Biochemist: The target is a DUF892 family protein from Bradyrhizobium: MSRSVELIVEGYVRLNDRDALEGILTHRQDLLRQLVAVTGVDPKQAIAQVSEEITIIEAGLATLVPE

The starting antibody Fv, numbered sequentially along each chain, is: VH: EVQLVESGGGLVQPGGSLRLSCATSGFTFRSHFMSWVRQAPGKGLVWIGEVRYSNSNKNYTPSLKDQFTISRDNAKNTLYLQMNSLRAEDTAVYYCTRIPFPSVESPAYAFDYWGQGTLVTVSS VL: DIQMTQSPSSLSASVGDRVTITCRASQDISKFLNWYQQKPGKAPKLLIYYADNLESGVPSRFSGSGSGTDFTFTISSLQPEDIATYYCQQELSVPYTFGQGTKLEIK

The predicted pose of the binder on its target:
Amino acid sequence: MSRSVELIVEGYVRLNDRDALEGILTHRQDLLRQLVAVTGVDPKQAIAQVSEEITIIEAGLATLVPE
Amino acid sequence: EVQLVESGGGLVQPGGSLRLSCATSGFTFRSHFMSWVRQAPGKGLVWIGEVRYSNSNKNYTPSLKDQFTISRDNAKNTLYLQMNSLRAEDTAVYYCTRIPFPSVESPAYAFDYWGQGTLVTVSS
Amino acid sequence: DIQMTQSPSSLSASVGDRVTITCRASQDISKFLNWYQQKPGKAPKLLIYYADNLESGVPSRFSGSGSGTDFTFTISSLQPEDIATYYCQQELSVPYTFGQGTKLEIK
Repeated sequence: MSRSVELIVEGYVRLNDRDALEGILTHRQDLLRQLVAVTGVDPKQAIAQVSEEITIIEAGLATLVPE
Repeated sequence: EVQLVESGGGLVQPGGSLRLSCATSGFTFRSHFMSWVRQAPGKGLVWIGEVRYSNSNKNYTPSLKDQFTISRDNAKNTLYLQMNSLRAEDTAVYYCTRIPFPSVESPAYAFDYWGQGTLVTVSS
Repeated sequence: DIQMTQSPSSLSASVGDRVTITCRASQDISKFLNWYQQKPGKAPKLLIYYADNLESGVPSRFSGSGSGTDFTFTISSLQPEDIATYYCQQELSVPYTFGQGTKLEIK
């Protein structure tokens, strides 16, 4: 699961593509908010996975060079 | 020491245009969503819109989106509000606001820092 | 659009009183509800986020509770410096919307 996000992030880091990484990050942030809003079901594993993916994307963003 | 400083307010005639600026410091500007909120004299708060990490990702209050354009310059750490076709009802204090990074413990897109505001008066 | 209705619109209370303000959303917003304080002539200040989290530096006499559609803001013991207008705000979905405000005065 997170291995796929790691590879995607690595690819965009090699391209120095900040816009792509920020797009993926925004999507995961919105997904996190949707998951924490779920009632009657405890989506702990999904929340943990999305949180890990956000961390991976953030680490990739931190390695980019300024434009 | 987060600072948000609005400027560019003033008196403008109906039908006119105005561009507001919000100079920011004390945080990594590029890592935050930014927003504009207004307040007419003696009235409540109205959200105008937001810009996320880049100018390609914006959201607006629908009734305002044809009149206002929000943008950001990440190199200058500055947020902008372009206002067009101004009317008397657009008279308000305009606030620049910051949205914090969400987390599992705090998944909120709250407005955690506000500037002092800049007054726009639309009058003949 | 999600409408936010605050109650009451204004209120007077004495120093030391427990003050309660309510906010109702027109649909379920989970806990995506924030509270702001605005003193006369000043910008709003975030007090409570995500329904019940106290912002750093905010006195512990302020608290929030609720989930879904009904939310409560409480000042446990009113102080003179708490004279302000208080706003709730939903941030579940755009456009983000505010309640009409509650003006709090000291008797």

Structural biologist: Every structure and binding outcome here is a computed prediction, not a measurement.

Biochemist: If I introduce heavy-chain Ser103→Asn and light-chain Glu91→Asp, does predicted binding go down?

Structural biologist: No, it rises sharply. The starting antibody has no reliable pose, but now Asp91 in CDR-L3 forms a salt bridge and a backbone hydrogen bond with target Arg33, while Asn103 in CDR-H3 grazes target Leu32. The shorter acid may position its charge better, though the two replacements share the result. This becomes the reference.

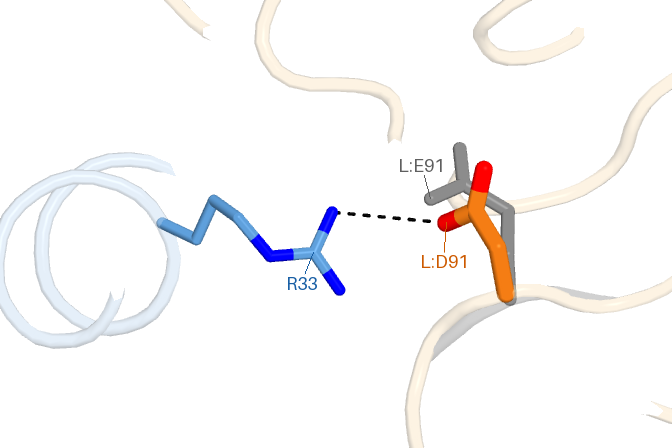
Light-chain Glu91→Asp beside target Arg33, with the old side chain gray, the new one orange and target residues blue. In every panel, a dashed line is a polar contact in that particular model; the text goes by what most predictions agree on, which may be fewer bonds.

Biochemist: Weaker or stronger in the model: heavy-chain Phe101→Tyr?

Structural biologist: Stronger. Phenylalanine only brushes target Gln29 and Glu58, whereas tyrosine hydrogen-bonds to both. The added hydroxyl seems to give these polar neighbors a partner, and Tyr101 carries forward.

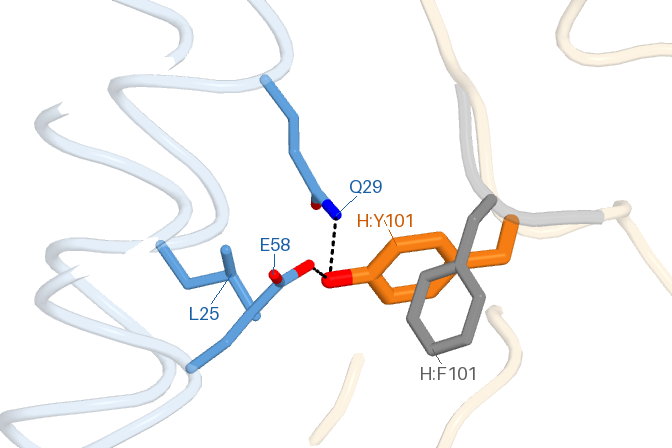
Heavy-chain Phe101→Tyr with target Leu25, Gln29 and Glu58.

Biochemist: Rank heavy-chain Tyr53→Arg plus Tyr109→Asp against the reference.

Structural biologist: The reference is predicted to bind far more strongly, and the mutant has no dependable pose. Tyr53 in CDR-H2 normally rests against target Glu22, Leu25 and Gln29, hydrogen-bonding to the last. Tyr109 in CDR-H3 lies against target Arg33 and hydrogen-bonds to Asp30. Both rings are lost, and an aspartate might repel Asp30.

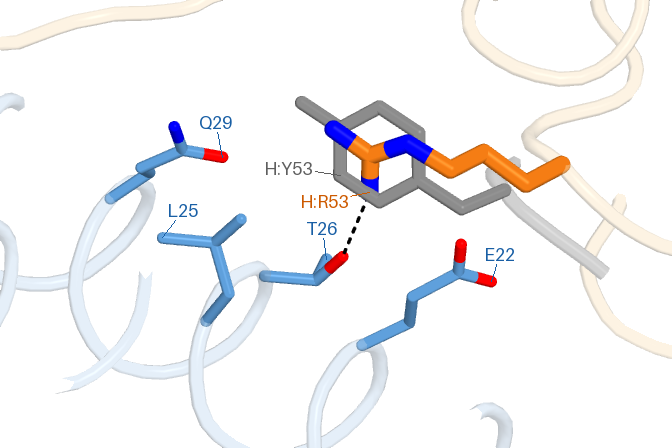
Heavy-chain Tyr53→Arg with target Glu22, Leu25, Thr26 and Gln29.

Biochemist: Is it true that heavy-chain Pro102→Gln leaves predicted binding unaffected?

Structural biologist: No, it drops steeply. Either residue sits against target Gln29, but heavy-chain Arg52 loses its packing on target Thr26, and Tyr101 its hydrogen bond to Gln29. A long, flexible polar side chain may unsettle this part of CDR-H3.

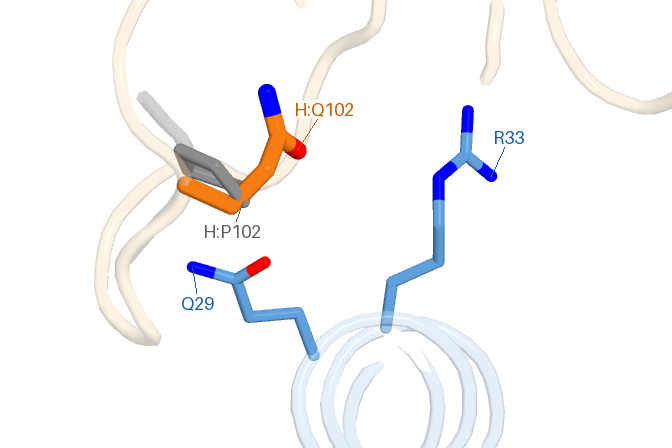
Heavy-chain Pro102→Gln with target Gln29 and Arg33.

Biochemist: And with heavy-chain Pro102→Val, does modelled binding go down?

Structural biologist: No, it holds about steady. Valine keeps the contact with target Gln29 and adds Arg33, and light-chain Tyr50 gains a hydrogen bond to the backbone of target Val36. That may offset losing heavy-chain Tyr53's packing and Tyr101's hydrogen bond, both with Gln29. A compact nonpolar residue seems sufficient here, but proline stays.

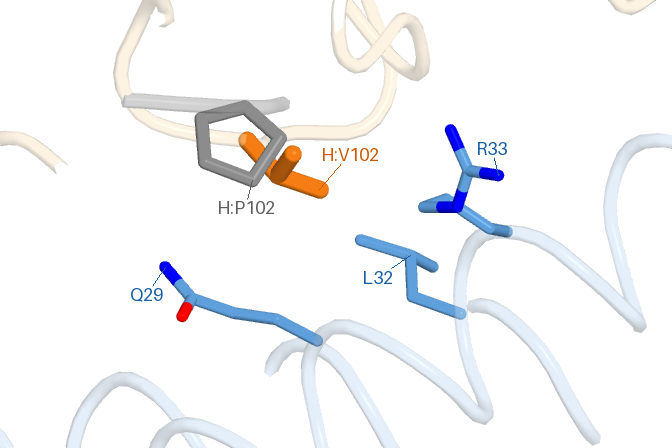
Heavy-chain Pro102→Val with target Gln29, Leu32 and Arg33.

Biochemist: Is heavy-chain Asn103→Ser with light-chain Leu92→Thr predicted weaker or stronger?

Structural biologist: Stronger. The restored serine skims target Leu32 just as asparagine does. Thr92 gives up leucine's backbone hydrogen bond to target Arg33, while light-chain Tyr50 gains packing against target Val36. These contacts don't readily explain the improvement. Both replacements enter the reference.

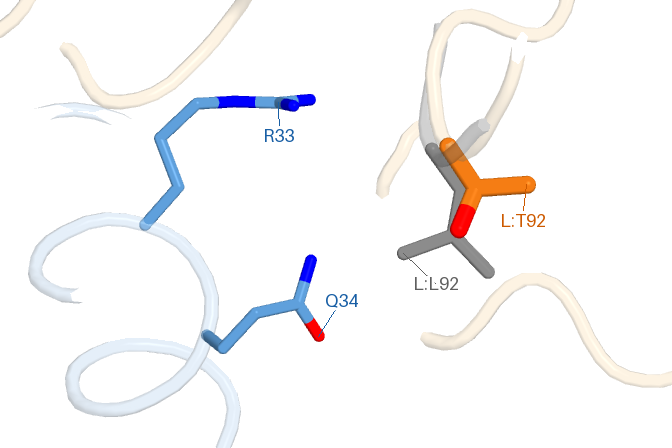
Light-chain Leu92→Thr with target Arg33 and Gln34.

Biochemist: How does heavy-chain Tyr109→Met with light-chain Tyr50→Trp rank against the reference?

Structural biologist: Far below it in predicted binding. Methionine still lies against target Arg33 but loses the hydrogen bond to Asp30, and the bulkier Trp50 in CDR-L2 hardly reaches target Val36. Heavy-chain Val104 and Pro107 also lose their packing on Val36 and Arg33, respectively. Either replacement could be responsible.

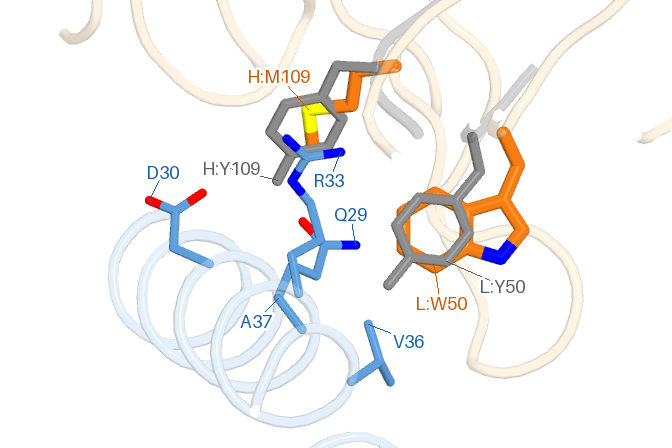
Heavy-chain Tyr109→Met and light-chain Tyr50→Trp with target Gln29, Asp30, Arg33, Val36 and Ala37.

Biochemist: Would heavy-chain Ser103→Trp with light-chain Thr92→Asp leave computed binding unchanged?

Structural biologist: No, it falls. For all its size, tryptophan still only grazes target Leu32. Asp92 brushes target Arg33, as threonine does, and also Gln34, but forms no salt bridge. Extra bulk and charge apparently earn nothing, though the cause of the loss is unclear.

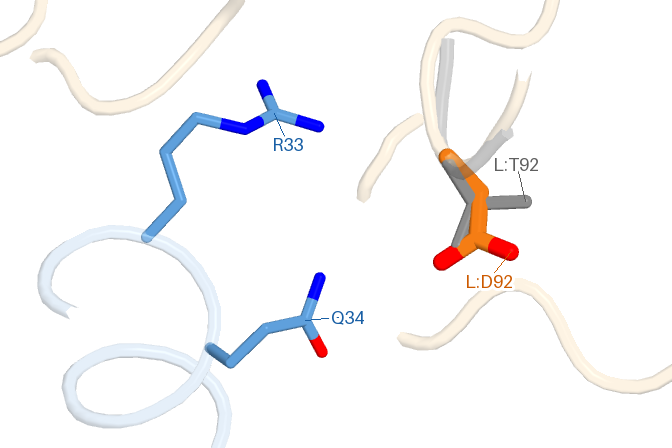
Light-chain Thr92→Asp with target Arg33 and Gln34.

Biochemist: If I introduce heavy-chain Pro102→Asn and Tyr109→Pro, does predicted binding go down?

Structural biologist: Yes, heavily, and no convincing pose remains. Proline cannot supply Tyr109's hydrogen bond to target Asp30 or its broad face against Arg33. Asn102 puts a polar group where proline meets target Gln29. Moving prolines may also reshape CDR-H3.

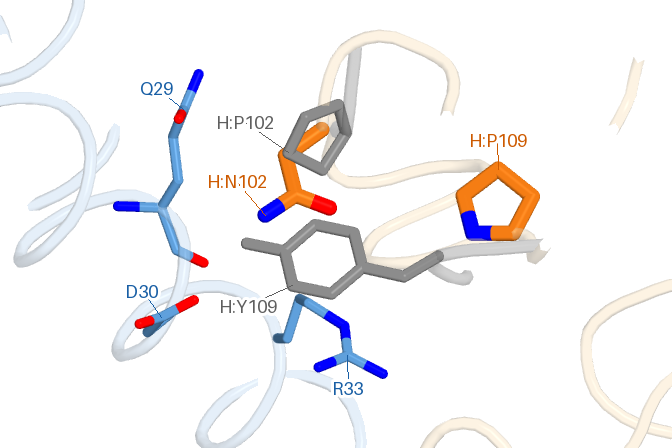
Heavy-chain Tyr109→Pro and Pro102→Asn, overlaid on the reference pose, with target Gln29, Asp30 and Arg33.

Biochemist: Weaker or stronger in the model: heavy-chain Asn57→Ser and Ala108→Ser, with light-chain Ser30→Val and Asp91→Ala?

Structural biologist: Much weaker, with no reliable pose. The first three positions make only glancing contacts, with target Thr26, Arg33 and Ala37 respectively. Alanine at 91 cannot form the salt bridge to Arg33, making it my main suspect, although it isn't tested alone.

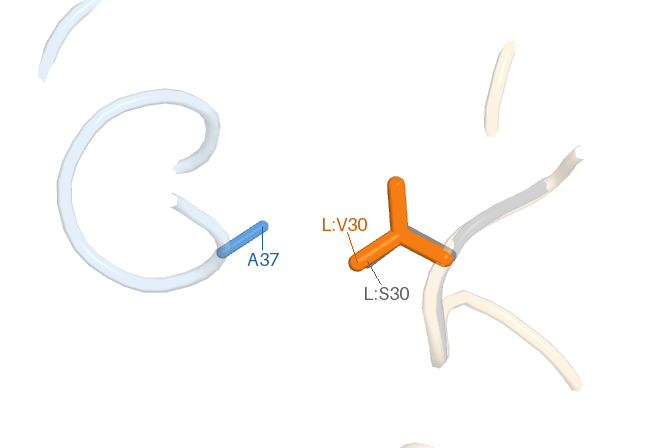
Light-chain Ser30→Val, overlaid on the reference pose, with target Ala37.

Biochemist: Rank heavy-chain Tyr101→Phe plus light-chain Thr92→Leu against the reference.

Structural biologist: The reference is predicted to be much stronger. Phe101 nestles against target Leu25, Gln29, Ile54 and Glu58, Leu92 regains its backbone hydrogen bond to target Arg33, and heavy-chain Pro102 also meets Arg33. Yet Tyr101's hydrogen bonds to Gln29 and Glu58 vanish. Given the earlier gain from tyrosine alone, the hydroxyl probably matters more than the added packing.

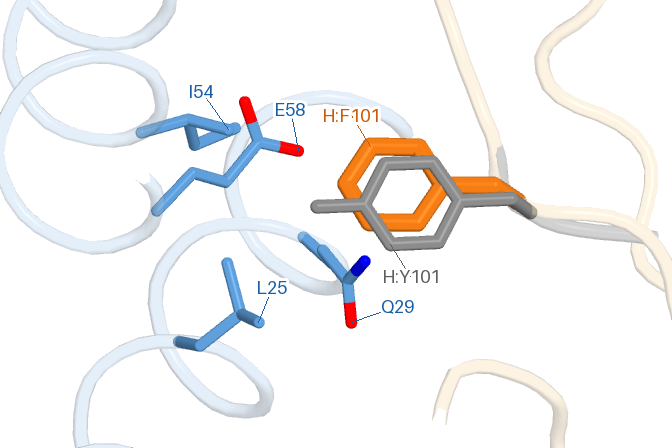
Heavy-chain Tyr101→Phe with target Leu25, Gln29, Ile54 and Glu58.

Biochemist: Is it true that heavy-chain Tyr101→Asn with light-chain Ser30→Val leaves modelled binding unaffected?

Structural biologist: No, it drops. Asparagine keeps the hydrogen bond to target Gln29 but seems too short to reach Glu58. Val30 in CDR-L1 sits more snugly on target Ala37 and heavy-chain Pro102 gains Arg33, but heavy-chain Val104 slips off target Leu32 and Val36. Polarity without tyrosine's reach may be insufficient.

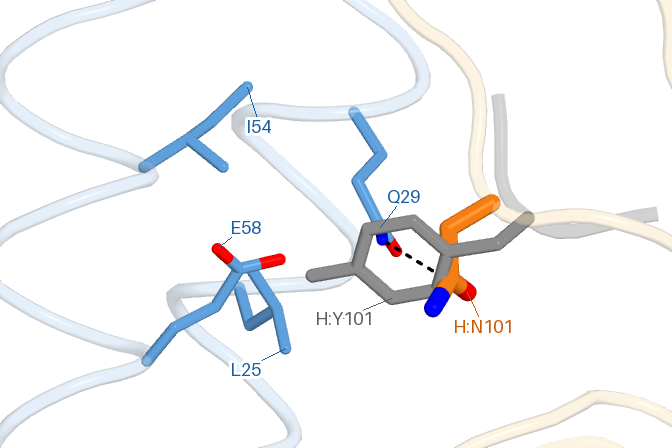
Heavy-chain Tyr101→Asn with target Leu25, Gln29, Ile54 and Glu58.

Biochemist: With heavy-chain Ser103→Thr, Val104→Leu and Tyr109→Leu, plus light-chain Phe32→Lys, does predicted binding go down?

Structural biologist: Yes, by a wide margin, and the pose becomes uncertain. Tyr109's hydroxyl is gone, and lysine puts a positive charge where Phe32 lies against target Arg33 and Ala37, plausibly repelling the arginine. The replacements at 103 and 104 add bulk near target Leu32 and Val36, but their share is unknown.

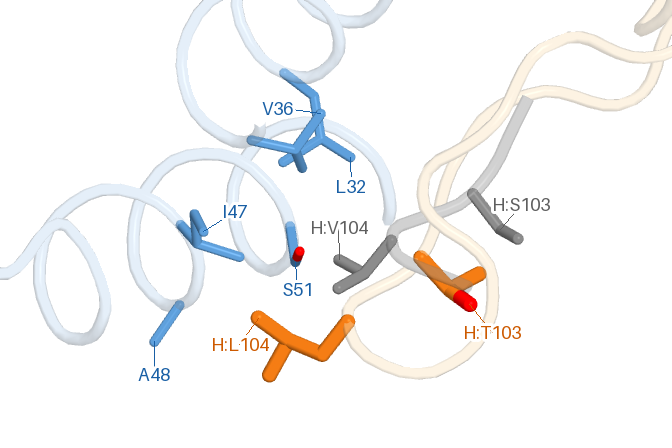
Heavy-chain Val104→Leu and Ser103→Thr with target Leu32, Val36, Ile47, Ala48 and Ser51.

Biochemist: Is heavy-chain Pro100→Ser with light-chain Tyr50→Met, Thr92→Trp and Val94→Ser predicted weaker or stronger?

Structural biologist: Stronger. Where threonine only skims target Arg33, Trp92 settles against Ala37, whose small nonpolar side chain may leave room for a ring. Light-chain Ser30 also gains packing on Ala37, and heavy-chain Pro107 on target Leu32. In exchange, Met50 loosens its contact with target Val36, and heavy-chain Tyr101 and Val104 lose some packing. Positions 100 and 94 make no consistent target contact before or after. Credit can't be divided, and all four carry forward.

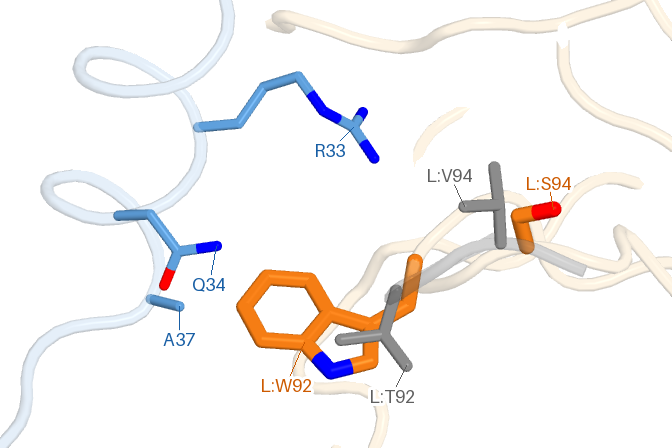
Light-chain Thr92→Trp and Val94→Ser with target Arg33, Gln34 and Ala37.

Biochemist: Rank heavy-chain Arg30→Lys, Tyr53→Ile, Pro102→Leu and Tyr109→Phe, together, against the reference.

Structural biologist: The reference is far stronger by prediction, and the mutant lacks a trustworthy pose. Arg30 in CDR-H1 forms a salt bridge with target Glu22 while lying against the like-charged Arg18, and lysine at least keeps the charge. But Ile53 and Phe109 lack the hydroxyls for hydrogen bonds to target Gln29 and Asp30, and Leu102 may crowd Gln29. Several losses could be adding up.

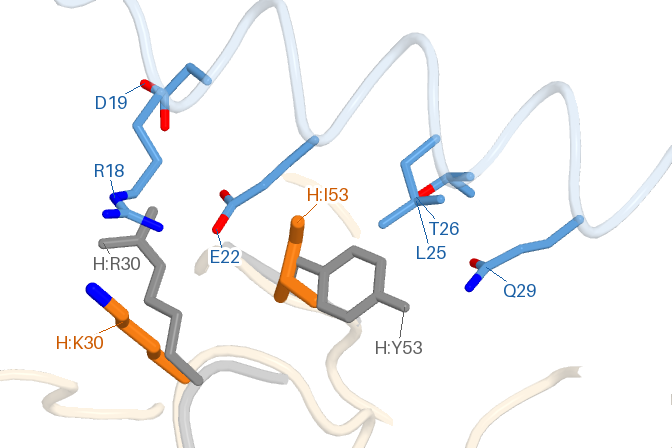
Heavy-chain Tyr53→Ile and Arg30→Lys, overlaid on the reference pose, with target Arg18, Asp19, Glu22, Leu25, Thr26 and Gln29.

Biochemist: Which design is best overall?

Structural biologist: The current reference, with a confident modelled interface and predicted binding far above the start. It carries heavy-chain Pro100→Ser and Phe101→Tyr, and light-chain Tyr50→Met, Glu91→Asp, Leu92→Trp and Val94→Ser: VH: EVQLVESGGGLVQPGGSLRLSCATSGFTFRSHFMSWVRQAPGKGLVWIGEVRYSNSNKNYTPSLKDQFTISRDNAKNTLYLQMNSLRAEDTAVYYCTRISYPSVESPAYAFDYWGQGTLVTVSS VL: DIQMTQSPSSLSASVGDRVTITCRASQDISKFLNWYQQKPGKAPKLLIYMADNLESGVPSRFSGSGSGTDFTFTISSLQPEDIATYYCQQDWSSPYTFGQGTKLEIK

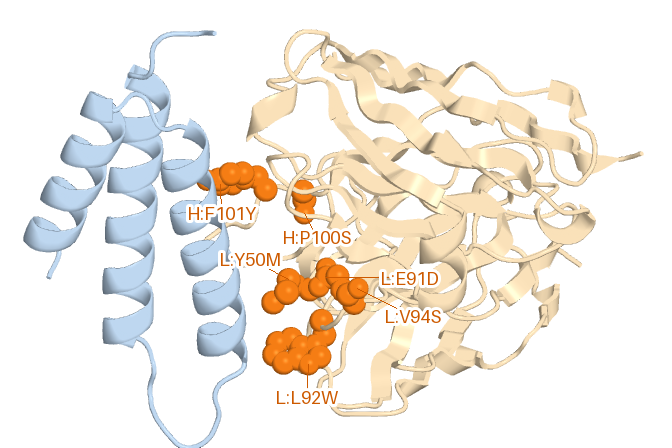
The final complex, with the target pale blue, the binder pale orange and side chains that differ from the start as orange spheres.

Biochemist: So what does this target want from a binder?

Structural biologist: The predictions favor surrounding Arg33 on its helical surface with an acid, light-chain Asp91, and with rings: light-chain Phe32 and heavy-chain Pro107 and Tyr109. They favor tyrosines that supply hydrogen bonds, with heavy-chain Tyr101 bridging target Gln29 and Glu58, Tyr53 meeting Gln29, and Tyr109 meeting Asp30. Heavy-chain Arg30 and Arg52 pair with target Glu22 and Asp30. Heavy-chain position 102 suits compact proline or valine, and light-chain Trp92 can cover target Ala37.

They argue against a polar residue at heavy-chain 102, losing those tyrosine hydroxyls, removing the acid beside Arg33 or placing a positive charge there. The evidence is clearest for heavy-chain 101 and 102, since the other positions change only in combination.